Side-chain replacements in a minibinder against an antibiotic biosynthesis monooxygenase

The target is an antibiotic biosynthesis monooxygenase from Actinomycetota, or possibly one domain of it.

Target sequence: MAVIAVGEMFGISGRREELTTLLERFERWATGEPGCRRYAFTAALADPSRFLLLSEWESQEALDAHYRSDAFADFQLSLDGLLARPSELTVYSLEGALRPVDTRPMDPRDAD

Starting binder sequence: HKKYSFEFLQDDAKFVKTFIRLEKGEGDADELIEKLLSILRVMNEDELDFVESAMGGELAKQLVDAVR

Nothing here is measured experimentally; the structures and effects on binding are all computational predictions.

The first round introduces V16A into the first helix of the starting binder, which serves as the initial reference, and the replacement is predicted to be deleterious. V16 rests against target R68 and A73, whereas the alanine variant cannot be placed reliably on the target. Alanine is probably too short to cover this patch.

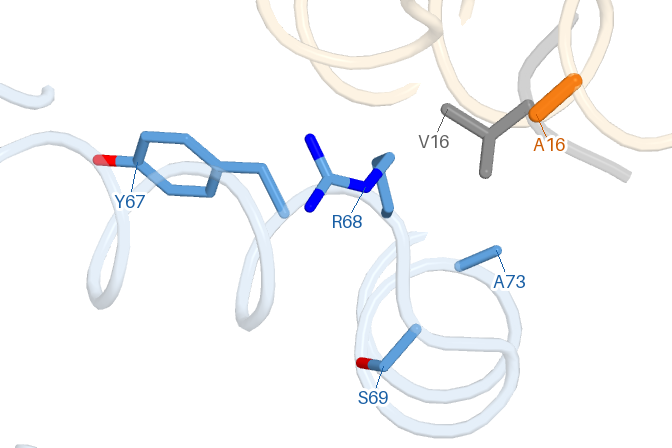
V16A beside target R68 and A73, with the old side chain in gray, the new one in orange and target residues in blue. Here and below, any dashes link polar atoms that lie close in one sampled model; some don't hold up in repeat predictions, and the text doesn't count them.

At the same position, V16M is predicted to be neutral. Methionine keeps the contacts with target R68 and A73, and elsewhere binder S53 gains a hydrogen bond to target D64. The site seems to need more nonpolar bulk than alanine offers, without rewarding extra length. Valine stays.

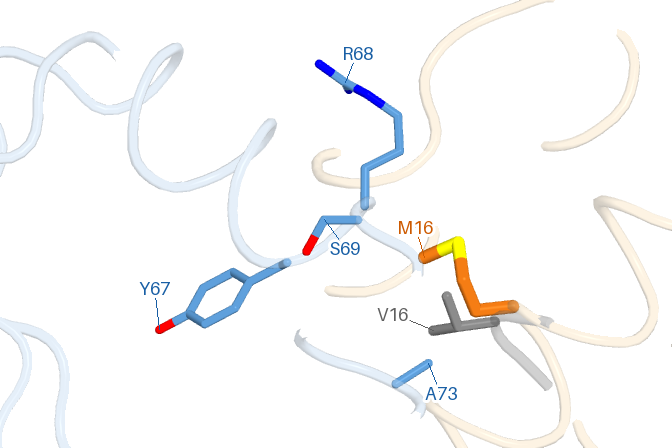
V16M with target Y67, R68, S69 and A73.

The third round combines H1N, Y4P and F50R, with a deleterious predicted effect. In the reference, H1 lies against target T90 and Y92, Y4 in the binder's strand pairs its backbone with target L89, and F50 in the third helix touches target Y67 and L89. The variant has no dependable binding mode. Proline lacks the amide hydrogen used in strand pairing, and arginine brings charge to a nonpolar patch, but their effects cannot be separated.

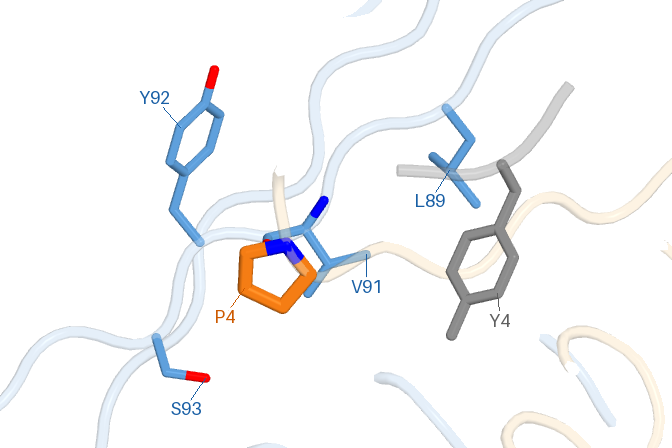
Y4P, overlaid on the reference pose, near target L89, V91 and Y92.

Together, Y4V, E7L and M55Q are predicted to be neutral. Binder position 4 gives up its contacts with target L89 for a backbone hydrogen bond with V91. Position 7 stays at the margin of the interface, and Q55 leans on target R68 as methionine does. Binder I20 gains contact with target D70, while H1 loses target T90. These shifts may offset one another, and none of the replacements is kept.

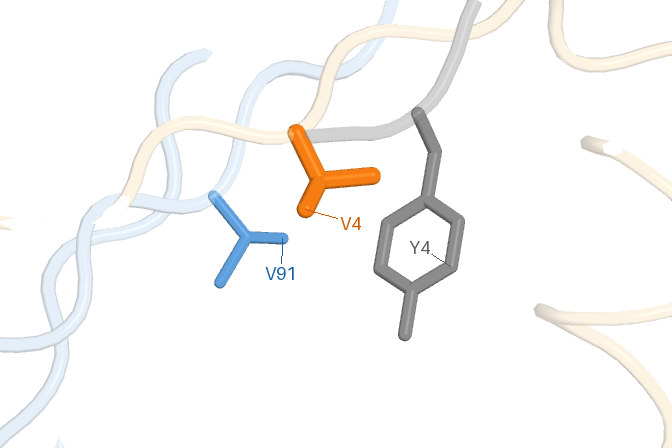
Y4V beside target V91, with the earlier binder overlaid on the new pose.

The combination of L9I, F50L and S53P is predicted to be deleterious. Beforehand, binder L9 meets target Q76, F50 meets target Y67 and L89, and S53 only grazes target D64; afterwards, the binder's position is uncertain. Proline may disturb the third helix, although either reshaped hydrophobic side chain could also be responsible.

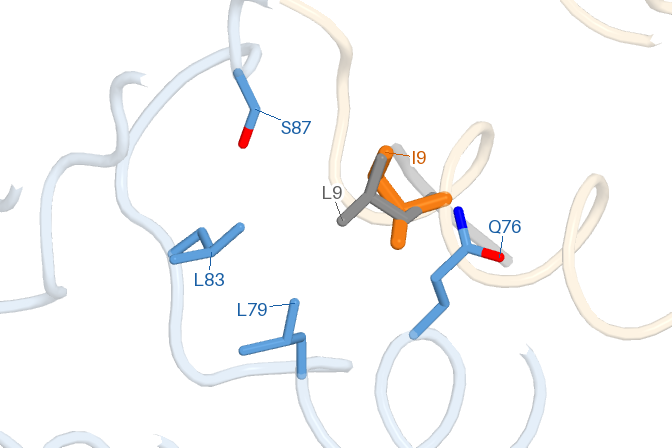
L9I, overlaid on the reference pose, among target Q76, L79, L83 and S87.

In the sixth round, I20V is predicted to be strongly beneficial. I20, in the first helix, makes only glancing contact with target R68 and D70, and valine has no persistent contact at all. The gains lie elsewhere: binder K3 settles against target E88, Q10 against target Q76, and S53 forms a hydrogen bond to target D64. Trimming the side chain may let the whole binder seat better, though the local contacts do not explain so large an effect. This variant becomes the reference.

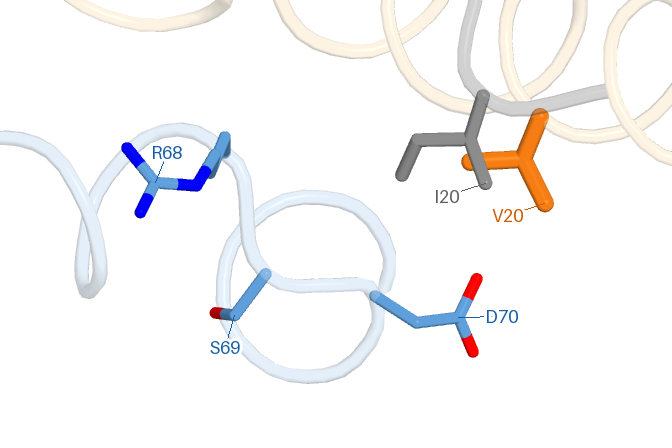
I20V near target R68, S69 and D70.

Near the start of the same helix, E7M is predicted to be strongly deleterious. E7 scarcely reaches target P86, yet the methionine variant has no well-defined placement. Direct contacts offer little explanation. Glutamate often stabilizes the amino-terminal end of a helix, which may matter here, although E7L was tolerated in an earlier combination.

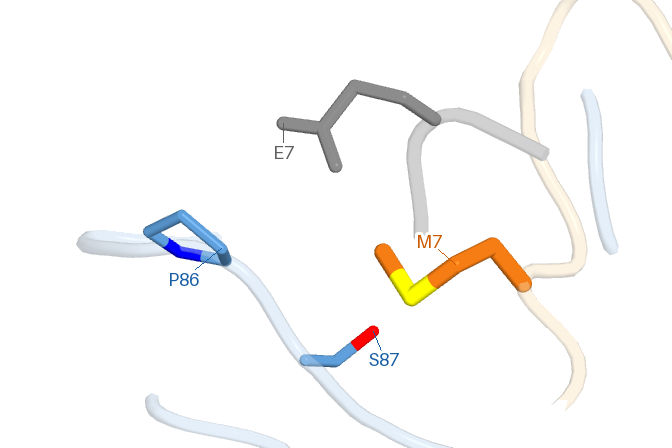
E7M, overlaid on the reference pose, near target P86 and S87.

The prediction for F50Q is strongly deleterious. The binder's phenyl ring lies against target Y67 in the reference, and with glutamine no reliable complex emerges. A polar amide is presumably a poor substitute in this contact between aromatic side chains.

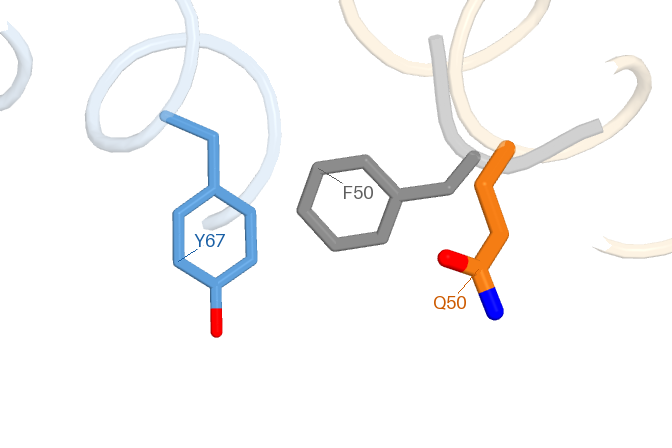
F50Q, overlaid on the reference pose, beside target Y67.

One turn further along the third helix, S53R is predicted to be beneficial. Serine's hydrogen bond to target D64 gives way to packing against both Q60 and D64. The longer side chain spans more of the target helix, and its positive charge plausibly suits the aspartate. S53R joins I20V in the reference.

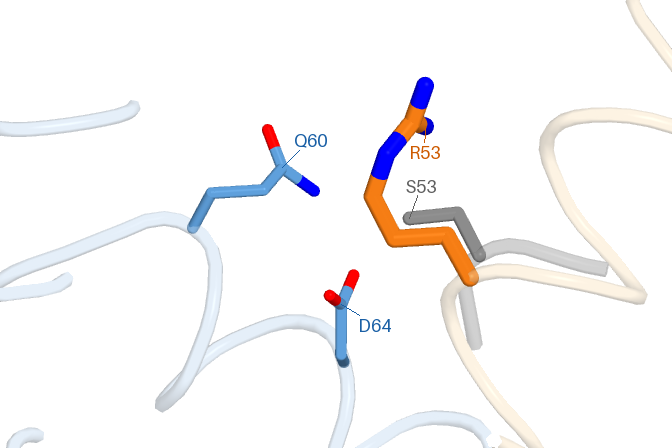
S53R with target Q60 and D64.

The tenth round tests A13I, which is predicted to be strongly deleterious. A13, midway along the first helix, nestles against target A73, Q76 and L77, while the isoleucine variant finds no convincing fit. The helices probably approach too closely here to admit a large, branched side chain.

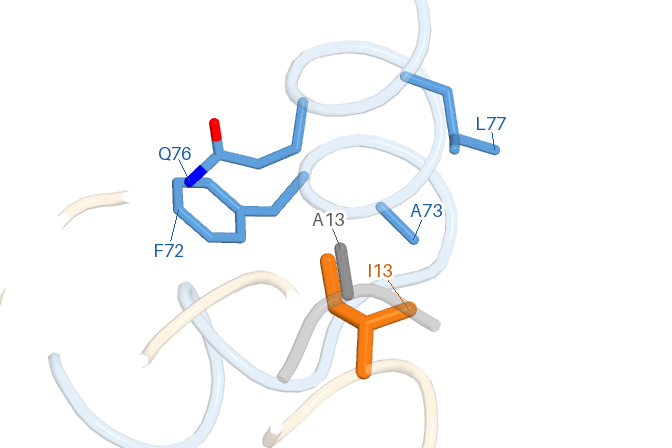
A13I among target F72, A73, Q76 and L77.

At the neighboring position, K14R is predicted to be deleterious. Lysine lies against target L77, which arginine only brushes. Since the charge is conserved, the cost may come from losing the fit between lysine's aliphatic stem and the leucine.

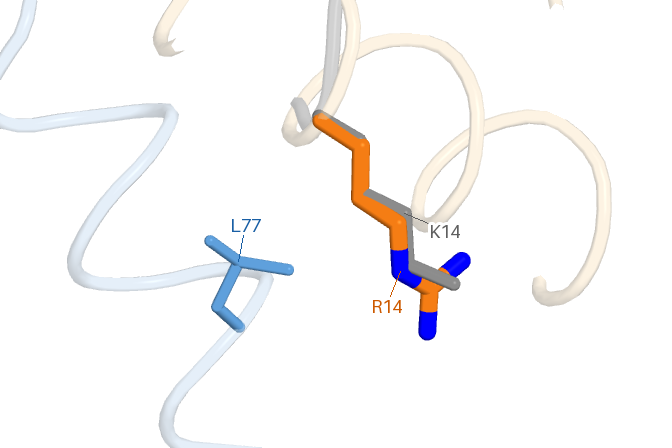
K14R beside target L77.

The twelfth round, F50K, has a strongly deleterious predicted effect. The ring that meets target Y67 is removed, and the binder can no longer be positioned with confidence. Taken with F50Q, this suggests that the site needs a hydrophobic group, for which the methylenes of a charged side chain are insufficient.

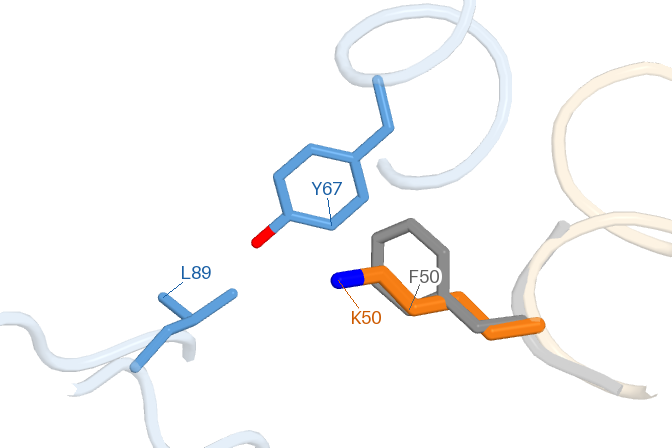
F50K, overlaid on the reference pose, near target Y67 and L89.

Back in the first helix, A13V is predicted to be strongly deleterious. Alanine's close fit against target A73, Q76 and L77 gives way to an uncertain arrangement. Even valine appears too bulky, though it shares with isoleucine a beta branch that is also less favorable in a helix.

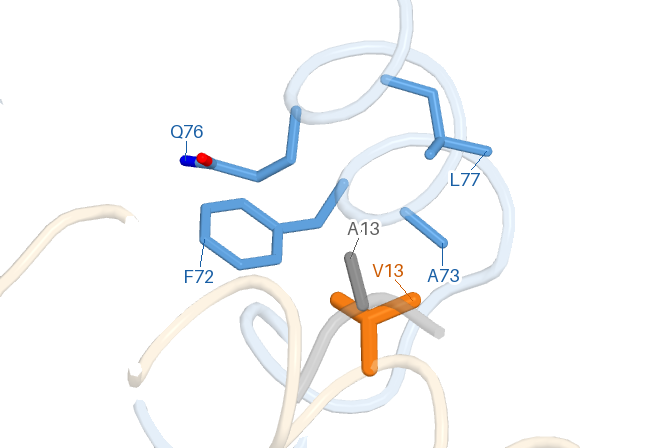
A13V among target F72, A73, Q76 and L77.

Introduced together, K2W, K3M and R53H are predicted to be strongly deleterious. In the reference, K2 pairs its backbone with target V91, K3 touches target T90 and forms a salt bridge with E88, and R53 lies across target Q60 and D64. The variant yields no trustworthy pose. Losing positive charge beside the target's acidic residues is a plausible cause, but no single replacement can be blamed.

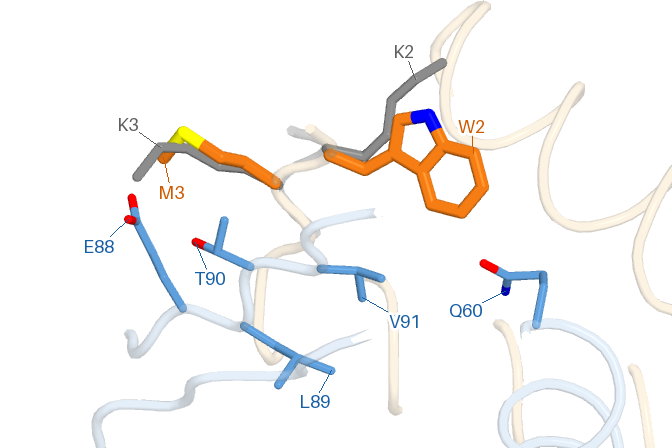
K2W and K3M with target E88, L89, T90 and V91.

The charge reversal E7K is predicted to be strongly deleterious. Glutamate only skims target P86, and lysine makes no lasting contact, so the interface does not account for the result. A positive charge may be unfavorable at the start of the binder's helix.

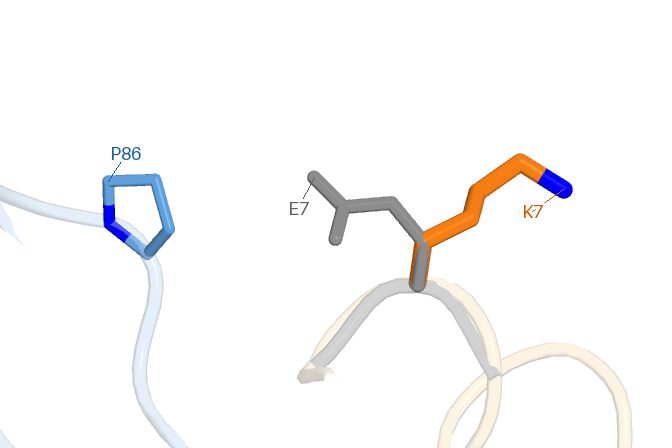
E7K near target P86.

The sixteenth round brings together K2T, K14R and A54V, and is predicted to be beneficial. T2 preserves the backbone pairing with target V91, and R14 again loosens the contact with target L77. In the third helix, V54 retains alanine's backbone hydrogen bond to target R68 and adds packing against D64, Y67 and R68. Elsewhere, binder K3 and F6 lose their packing against target E88 and P86, respectively, and Q10 loses a hydrogen bond to target Q76. Because K14R alone is unfavorable, the gain probably comes from its companions. The fuller fit of valine is a likely source, although it is not tested separately. All three replacements enter the reference.

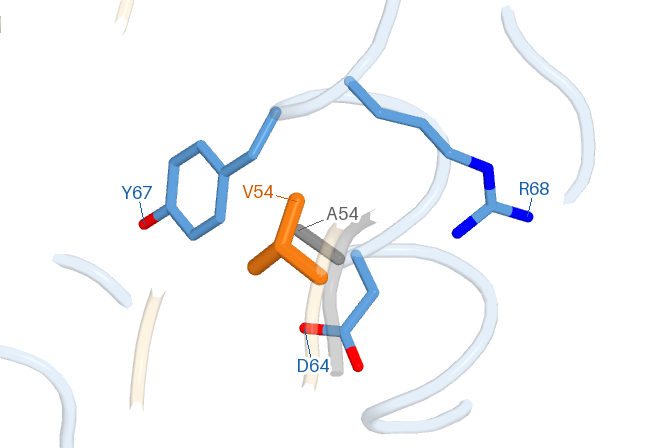
A54V with target D64, Y67 and R68.

At the beginning of the first helix, F6Y is predicted to be neutral. Both rings sit against target L79, L83 and S87, and the backbone hydrogen bond with S87 persists. Tyrosine adds hydrogen bonding to the backbone of target L79 and D80, which may merely repay the cost of taking its hydroxyl out of water. Phenylalanine is retained.

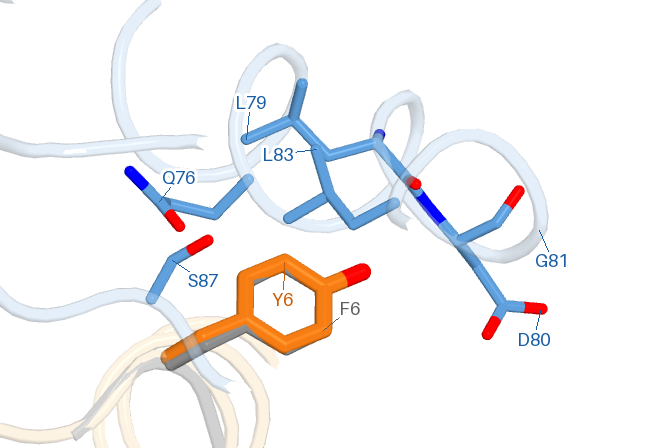
F6Y among target L79, D80, L83 and S87.

In the eighteenth round, D12H is predicted to be strongly beneficial. D12, in the first helix, hardly reaches target Y67, whereas histidine forms a hydrogen bond to its backbone. Binder Q10 also regains its hydrogen bond to target Q76, and both Q10 and A13 gain packing against that residue. Histidine can donate a hydrogen bond to a backbone carbonyl, as a charged aspartate cannot, and removing a negative charge may also suit this acidic face of the target. The replacement is kept.

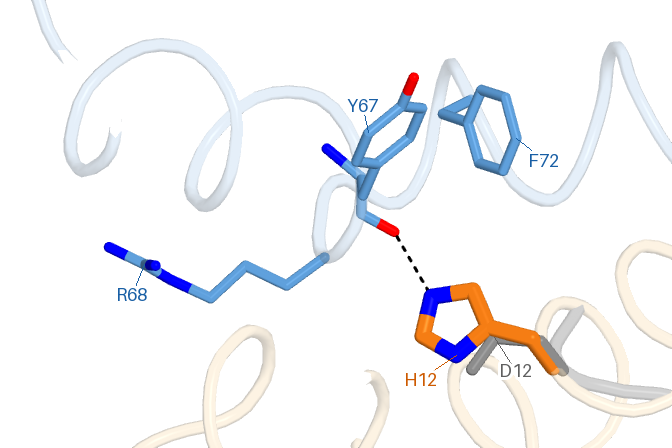
D12H with target Y67, R68 and F72.

The best design overall thus carries K2T, D12H, K14R, I20V, S53R and A54V. It is predicted to be far better than the starting binder, and its interface is modelled with confidence.

Final binder sequence: HTKYSFEFLQDHARFVKTFVRLEKGEGDADELIEKLLSILRVMNEDELDFVERVMGGELAKQLVDAVR

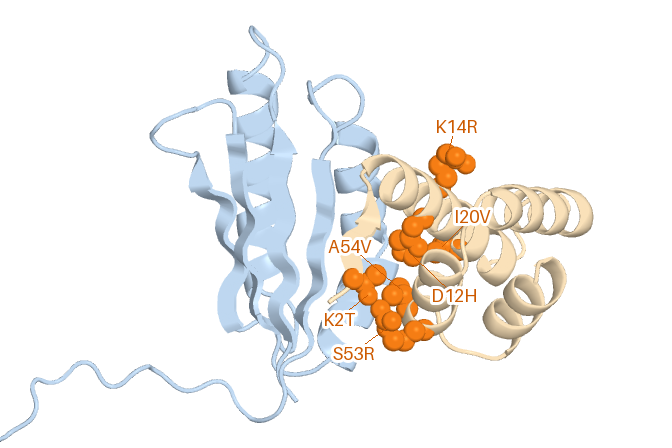
The whole final complex, with the target in pale blue, the binder in pale orange and side chains that differ from the start as orange spheres.

The predictions favor a binder that pairs its backbone with the target strand at S87, L89 and V91, here through binder positions 6, 4 and 2, while covering the adjacent helices. Position 6 suits either phenylalanine or tyrosine against target L79 and L83. Further along the first helix, the favored pattern is histidine at 12 for the backbone of target Y67, alanine at 13 against target A73, Q76 and L77, and valine or methionine at 16 against target R68 and A73. Valine is preferred to isoleucine at the peripheral position 20. Binder Q10 bonds to target Q76, and K17 forms salt bridges with target D70 and D74, although neither is tested by replacement.

On the third helix, the predictions favor phenylalanine at 50 against target Y67, arginine at 53, which forms a salt bridge with target D64 in the final model, and probably valine at 54. They disfavor larger, branched residues at 13, alanine at 16, polar or charged residues at 50, and methionine or lysine in place of E7, despite its marginal contact. Proline in the strand or third helix and loss of the positive charges at 3 and 53 also appear unfavorable, though that evidence comes only from combined replacements.